# Exploring a minibinder's interface with a Maf-like protein

The target, a Maf-like protein: MKIGIIGSMQFTDKMIEVREKLRELGHDAFITDLHKTMIGKTAEEIEKIKLHQKYNMDAIREFWRLMQGADAVLVLNLDKNGIKNYVGGNTLMEIGFAHVLSQKIFMLNPIPEMPYCKTEIEAVKPVIINGDLLKIT

The starting minibinder, 71 residues long: SKEEIDEEEFYSFLSRGARALDDNDVDDAKEIIDELESILDTKKFSPTKREIAEFLLRVLKAFYRDFSSAR

Predicted starting complex, target first:
């Protein structure tokens, strides 16, 4: 299955790890080229880059292009800033893209208890895999 | 008669919306909501872009409601 891994730039190391695990299971797993540029950077360096408006627009635009040929997305909703199963604004837009393209939406962890996004995420009917990559079928 | 939304303008709304949500910027969210409602009426959107813009609008409205109703 061609599957895009999405999540906060802060999760880049974990996203690469999961990409390799999915590839070992036979999937064509990918991340954006902009995520690849975050490899080896500190959390402070990543946040500085994310505040740059041009970069944020480039990330959304790149993801839209890459999704055109994908079968699914996997949302790596890890904990961030004291929020369990965090889904940031860019990731939420990317979930919206997958839904509009009628792609399968998998989430690593349960839907976050962030009221404004919880309802919209529930509406796209994601498959919650609870850490089990073998559920991606 | 309507002009099609420019690509840069479309992605700018998505980027601004995502940032407003991440920063908990209620004032910016309200501004984006008003602009989106206006542009959805005055510009032509492809069906796919319209669905994405309306998704963003729903999210921002829910965000604004939650932060406003907490008072």
């Amino acid at each position: 299955m061609k599957i895009g891994i999405i999540g906060s730039m802060q999760f880049t190391d974990k996203m690469i790890e999961v990409r390799e695990k999915l590839r070992e299971l036979g999937h064509d797993a990918f991340i954006t080229d902009l995520h690849k540029t975050m490899i080896g950077k500190t959390a402070e360096e990543i946040e500085k880059i994310k505040l740059h408006q041009k970069y944020n627009m480039d990330a959304i635009r790149e993801f839209w292009r890459l999704m055109q040929g994908a079968d699914a997305v996997l949302v790596l909703n890890l904990d961030k800033n004291g929020i369990k199963n965090y889904v940031g604004g860019n990731t939420l837009m990317e979930i919206g893209f997958a839904h509009v393209l009628s792609q399968k939406i998998f989430m690593l962890n349960p839907i976050p208890e962030m009221p404004y996004c919880k309802t919209e995420i529930e509406a796209v009917k994601p498959v919650i895999i609870n850490g089990d990559l073998l559920k991606i079928t | 008669s309507k002009e099609e939304i420019d690509e840069e303008e479309f992605y700018s709304f998505l980027s601004r919306g995502a940032r407003a949500l991440d920063d908990n910027d209620v004032d910016d969210a309200k501004e984006i909501i008003d602009e989106l409602e206006s542009i959805l009426d005055t510009k032509k959107f492809s069906p796919t872009k319209r669905e994405i813009a309306e998704f963003l609008l729903r999210v921002l409205k829910a965000f604004y409601r939650d932060f406003s109703s907490a008072r």

The site centers on a hydrophobic patch formed by the target's Ile60, Trp64, Leu92, Met93, Phe97 and Val100. Around it lie the charged Arg61 and Glu120 and loops carrying Tyr86, Pro115 and Tyr116. The binder meets this surface with helices 1 and 3.

All structures here are computer models, and all effects on binding are predicted from them rather than measured. Each mutant is built on and compared with the template, the best design so far.

## Helix 1 and the central patch

Give me a call on Y11F: keep, cut, or indifferent?

Prediction: Keep; binding improves. The binder's Tyr11, in helix 1, rests against target Ile60 and Arg61. Phenylalanine holds both and also reaches Trp64, suggesting that the ring suits this largely nonpolar spot better without its hydroxyl. Elsewhere, binder Ser15 meets target Met57 and binder Phe67 meets Tyr116, while binder Phe55 leaves Met93. This mutant becomes the template.

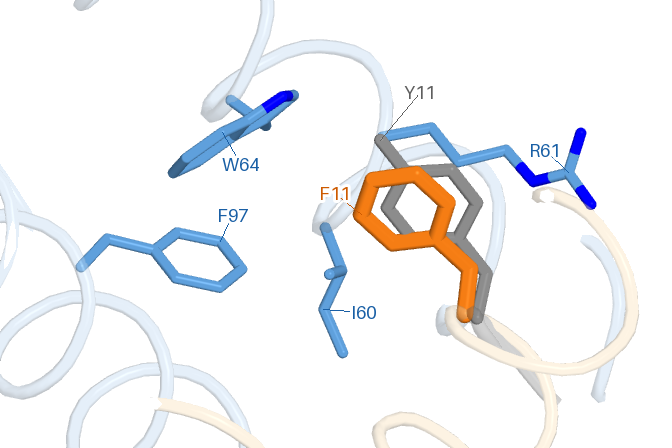
Y11F beside target Ile60, Arg61, Trp64 and Phe97, with the old side chain gray, the new one orange and target residues blue. In every panel, a dashed line is a polar contact in that particular model; some don't hold up in repeat predictions, and the text doesn't count them.

Does the D22P mutant weaken or strengthen the association with the target?

Prediction: Weakens it. Asp22 in helix 1 hydrogen-bonds to target Tyr86 and the backbone of Gly89. Proline makes neither bond and only grazes the site, and binder Ala62 and Phe67 lose touch with target Tyr116. The missing bonds probably matter, though proline may also distort the helix.

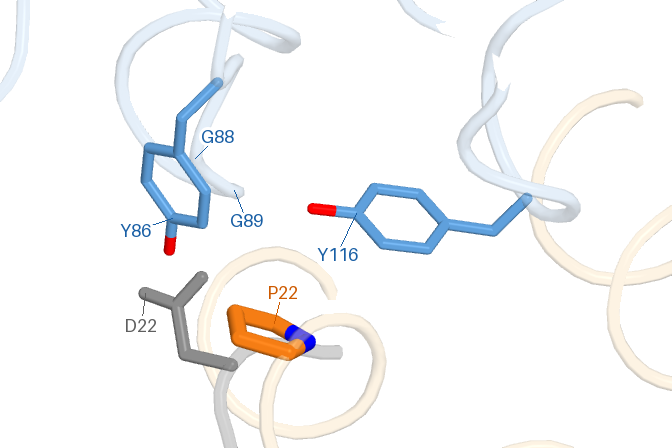
D22P with target Tyr86, Gly88, Gly89 and Tyr116.

Could you tell me whether F11T+L56F is likely to hurt the interaction?

Prediction: Yes, it likely does. The binder's small Thr11 gives up the ring's packing against target Ile60, Arg61 and Trp64, and binder Glu8 loses its salt bridge to Arg61. In helix 3, Phe56 contacts target Met93 as leucine does. The lost ring looks the likelier cause, but neither mutation is tested alone.

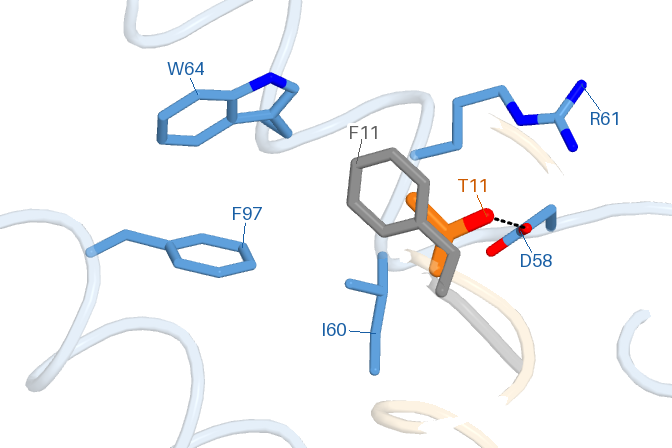
F11T with target Asp58, Ile60, Arg61, Trp64 and Phe97.

How would binding shift if the binder took on L56G?

Prediction: It would probably not shift. The binder's Leu56 leans on target Met93, which glycine hardly reaches. That contact appears dispensable, even when the replacement is a poor helix former. With no gain, the template keeps leucine.

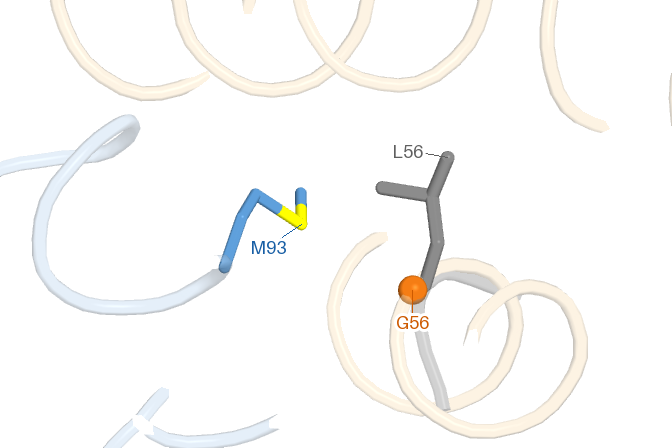
L56G with target Met93.

## The rim of the site

What is your call on R19F: keep, cut, or indifferent?

Prediction: Indifferent; binding is flat. Arg19 in helix 1 has no stable partner on the target, whereas phenylalanine lies against target Lys50, Leu51, Gln53 and Asn56. Binder Ser15 gains a hydrogen bond to Asn56, but binder Glu8 loses its salt bridge to Arg61. These changes may cancel, or this mostly polar surface may offer a ring little reward.

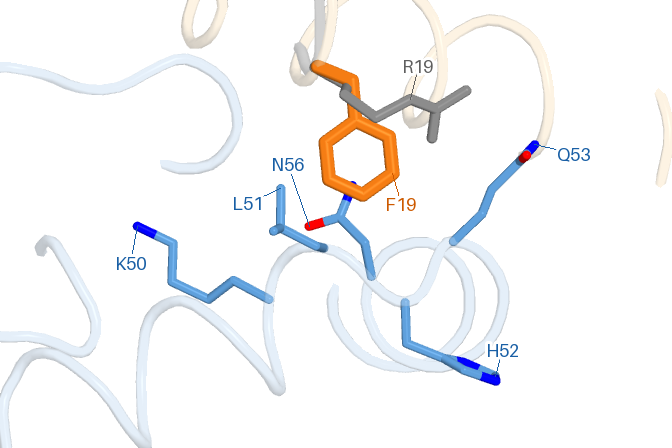
R19F with target Lys50, Leu51, His52, Gln53 and Asn56.

Does S12N weaken or strengthen the association?

Prediction: It does neither. Ser12 in helix 1 just brushes target Met57, and the longer asparagine settles against it. A polar amide probably gains little from touching a nonpolar methionine, and the template is unchanged.

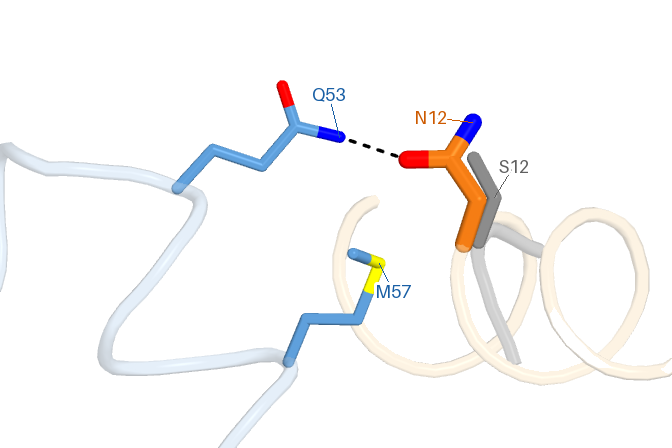
S12N with target Gln53 and Met57.

Is L21Y+D66Y likely to hurt the interaction?

Prediction: No, it probably stays the same. Leu21 in helix 1 contacts target Tyr116. Tyrosine there extends to Gly88, Gly89, Leu92, Met114 and Cys117 as well, and hydrogen-bonds to the backbone of Val87. In helix 3, Tyr66 packs against target Pro115 and Tyr116, which Asp66 only skims in this template. The contacts do not explain why so much added packing brings no benefit, and neither mutation is kept.

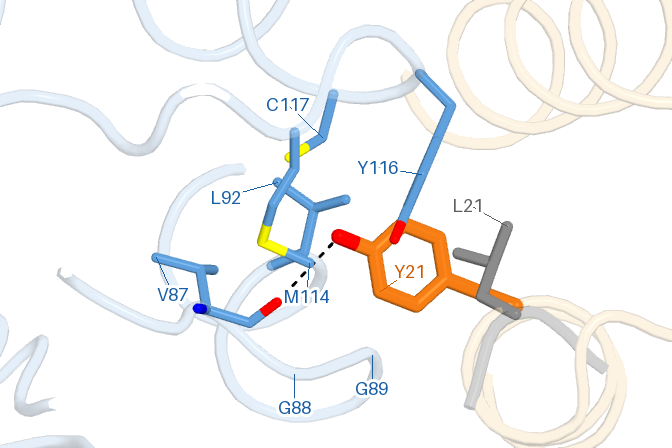
L21Y with target Val87, Gly88, Gly89, Leu92, Met114, Tyr116 and Cys117.

## The hydrophobic center and its charged flanks

How would binding respond to L14I+A62K?

Prediction: It would probably strengthen. In helix 1, Ile14 retains leucine's contact with target Ile60 and trades Phe97 for Met93, which binder Phe55 also regains. In helix 3, Lys62 touches target Tyr116 as alanine does, and its long, positive side chain adds a salt bridge to Glu120. Either the repacking or the charge pairing could be responsible, and both mutations enter the template.

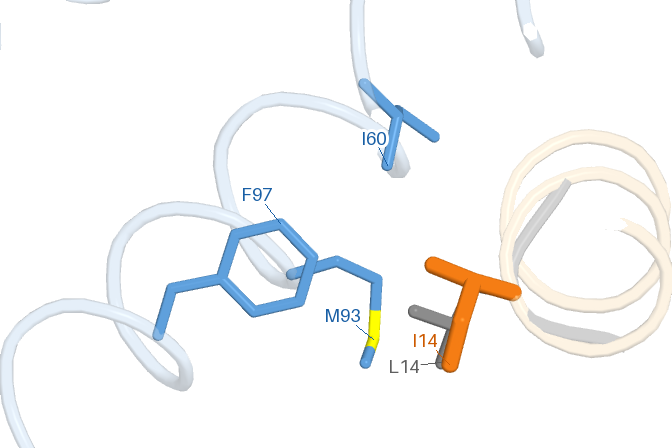
L14I with target Ile60, Met93 and Phe97.

Keep, cut, or indifferent: where does E8D fall?

Prediction: Indifferent; binding holds level. Glutamate and aspartate at this helix 1 position both form a salt bridge with target Arg61. The flexible arginine can presumably accommodate the shorter acid. The template retains Glu8.

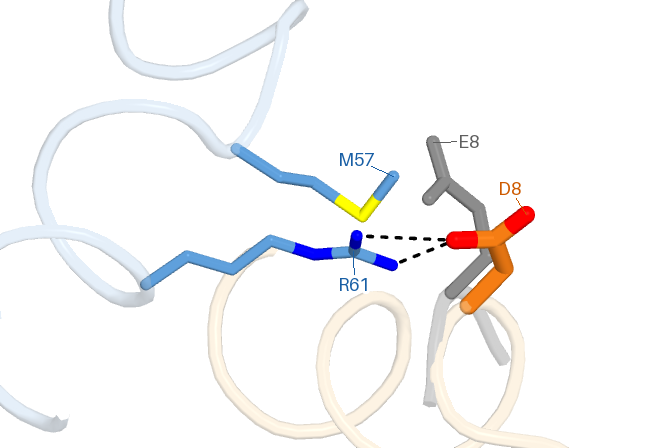
E8D with target Met57 and Arg61.

Does F55Y loosen or tighten the binder's hold?

Prediction: Neither. Phe55 in helix 3 covers target Leu92, Met93, Gly96 and Glu120. Tyrosine adds a hydrogen bond to the Leu92 backbone but gives up Glu120, while binder Ile14 picks up target Phe97. It looks like an even trade, and phenylalanine stays.

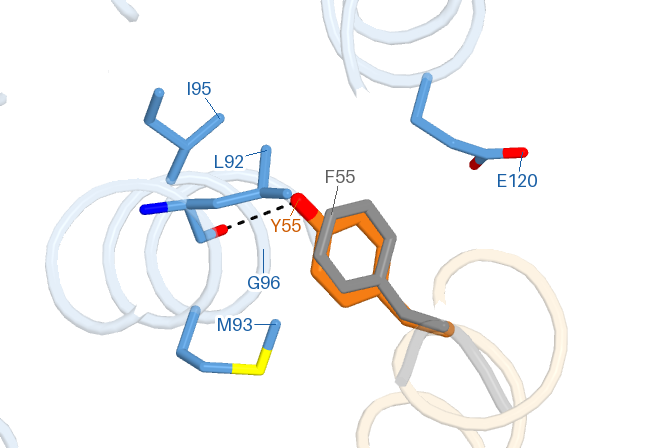
F55Y with target Leu92, Met93, Ile95, Gly96 and Glu120.

Would you expect I14Y to hurt the interaction?

Prediction: Yes, it likely hurts a great deal. The binder's Tyr14 keeps isoleucine's contacts with target Ile60 and Met93 and adds Phe97. Over on helix 3, however, Phe55 loses its packing against target Glu120, and Lys62 loses its salt bridge. A bulky ring with a polar tip may fit poorly in the hydrophobic center and shift the way the binder sits.

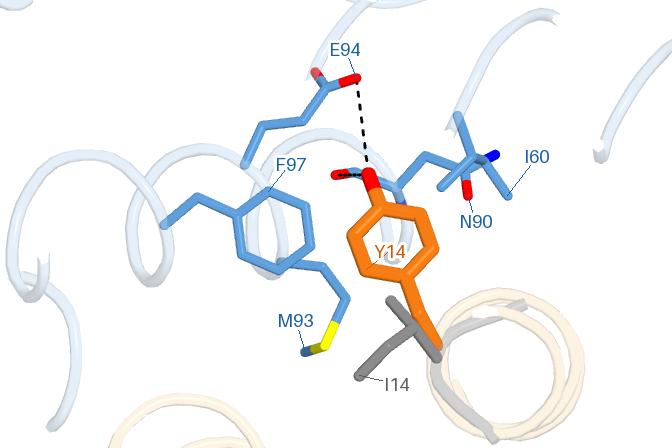
I14Y with target Ile60, Asn90, Met93, Glu94 and Phe97.

## The target's loops and the binder's periphery

What would happen to binding with D66I?

Prediction: It would probably grow stronger. The template's Asp66, in helix 3, makes only glancing contact with target Pro115 and Tyr116, while isoleucine nestles against both. A nonpolar side chain plausibly suits these rings better than a carboxylate, which prefers water. D66I joins the template.

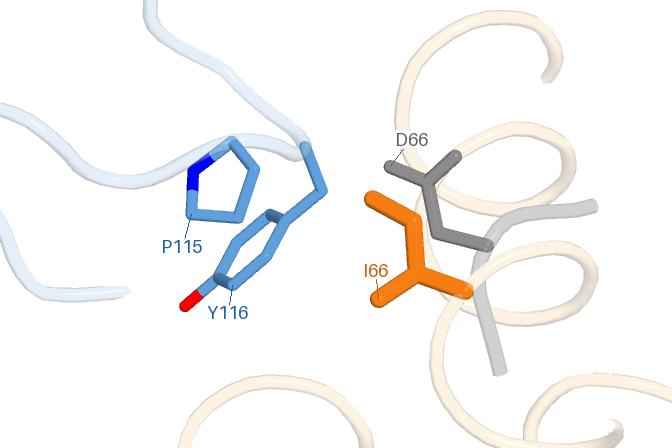
D66I with target Pro115 and Tyr116.

Make a call on D28G+I32V: keep, cut, or indifferent?

Prediction: Indifferent; binding is unchanged. Both positions belong to the binder's helix 2, and neither engages the target consistently before or after mutation. That probably explains why trimming them has no evident effect, and the pair is left behind.

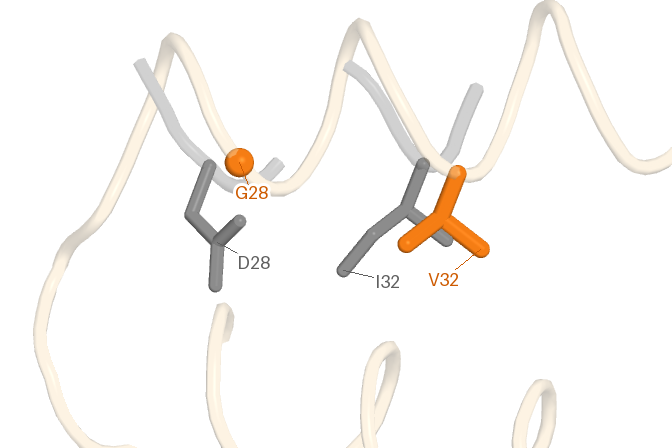
D28G+I32V, with no target residue near enough to draw.

Is the association weaker or stronger in the N24I mutant?

Prediction: About the same. Position 24 lies in a binder loop, where neither asparagine nor isoleucine makes lasting contact with the target. Binder Arg19 gains packing and a backbone hydrogen bond at target Leu51, apparently to little effect. The template keeps Asn24.

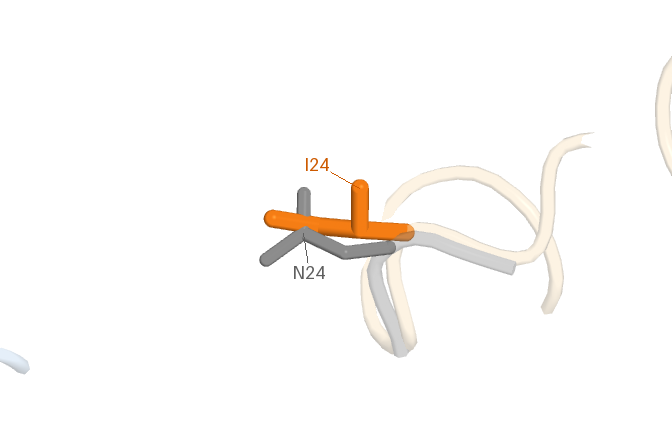
N24I, with no target residue near enough to draw.

Could you say whether L21Y, alone on the present template, is likely to hurt?

Prediction: Yes, it likely hurts. Where leucine touches only target Tyr116, tyrosine again spreads over the surrounding residues and bonds to the Val87 backbone. However, binder Lys62 loses a hydrogen bond that it makes to target Thr119 in this template, so the larger ring may disturb helix 3. The earlier, neutral mutant had Leu14, Ala62 and Tyr66, any of which could account for the difference.

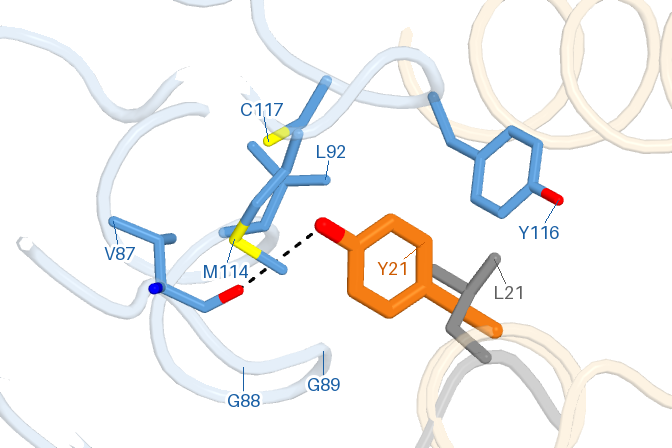
L21Y with target Val87, Gly88, Gly89, Leu92, Met114, Tyr116 and Cys117.

How would binding shift with R19Q?

Prediction: It would probably stay put. Arg19 in helix 1 scarcely meets target Asn56, while glutamine hydrogen-bonds to it. A bond at the rim may do little more than replace one with water, and the mutation is not carried forward.

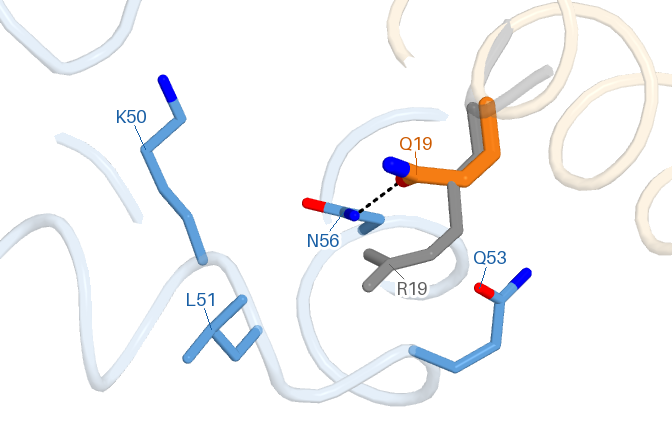
R19Q with target Lys50, Leu51, Gln53 and Asn56.

How would you call P47Q: keep, cut, or indifferent?

Prediction: Indifferent; binding is flat. Pro47 in helix 3 has no persistent contact with the target, and glutamine makes none either, so the interface probably has little to gain or lose here.

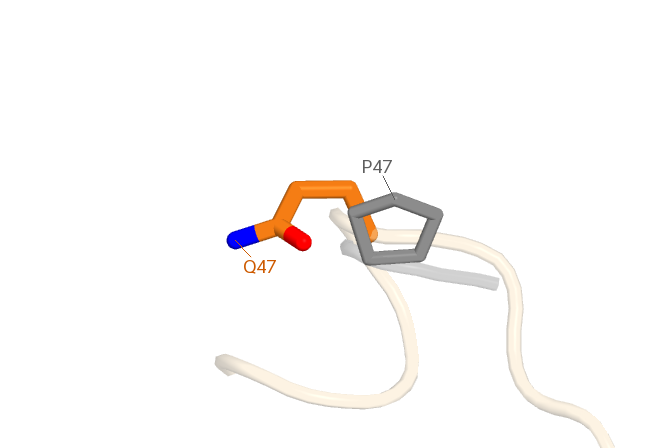
P47Q, with no target residue near enough to draw.

## The whole interface

The best design carries Y11F+L14I+A62K+D66I. It is predicted to bind far better than the starting design, and its interface is modelled with confidence.

Its sequence: SKEEIDEEEFFSFISRGARALDDNDVDDAKEIIDELESILDTKKFSPTKREIAEFLLRVLKKFYRIFSSAR

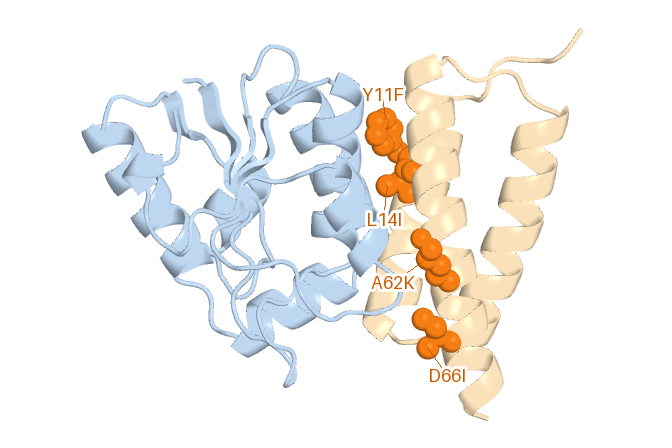
The final complex, with the target pale blue, the binder pale orange and the side chains that differ from the start as orange spheres.

On the binder's helix 1, the predictions favor nonpolar side chains of well-matched size: phenylalanine at 11 against target Ile60, Arg61 and Trp64, an aliphatic residue such as isoleucine at 14 against Ile60 and Met93, and leucine at 21 against Tyr116. They also favor keeping aspartate at 22 for its hydrogen bonds to target Tyr86 and Gly89.

On helix 3, they favor isoleucine at 66 against target Pro115 and Tyr116. Lysine at 62 complements target Glu120, though its benefit is seen only together with L14I. Binder position 55 accepts phenylalanine or tyrosine over the central patch. The binder's Ile52 and Val59 also cover that patch and its Arg58 pairs with Glu120, but these positions are untested.

The predictions argue against tyrosine at binder position 14 above all, and also against proline at 22, tyrosine at 21 in the final design, and probably a small polar residue at 11. Extra contacts from rim positions 12 and 19 bring no computed gain, so a close fit that preserves neighboring interactions appears to count for more than simply touching more of the target.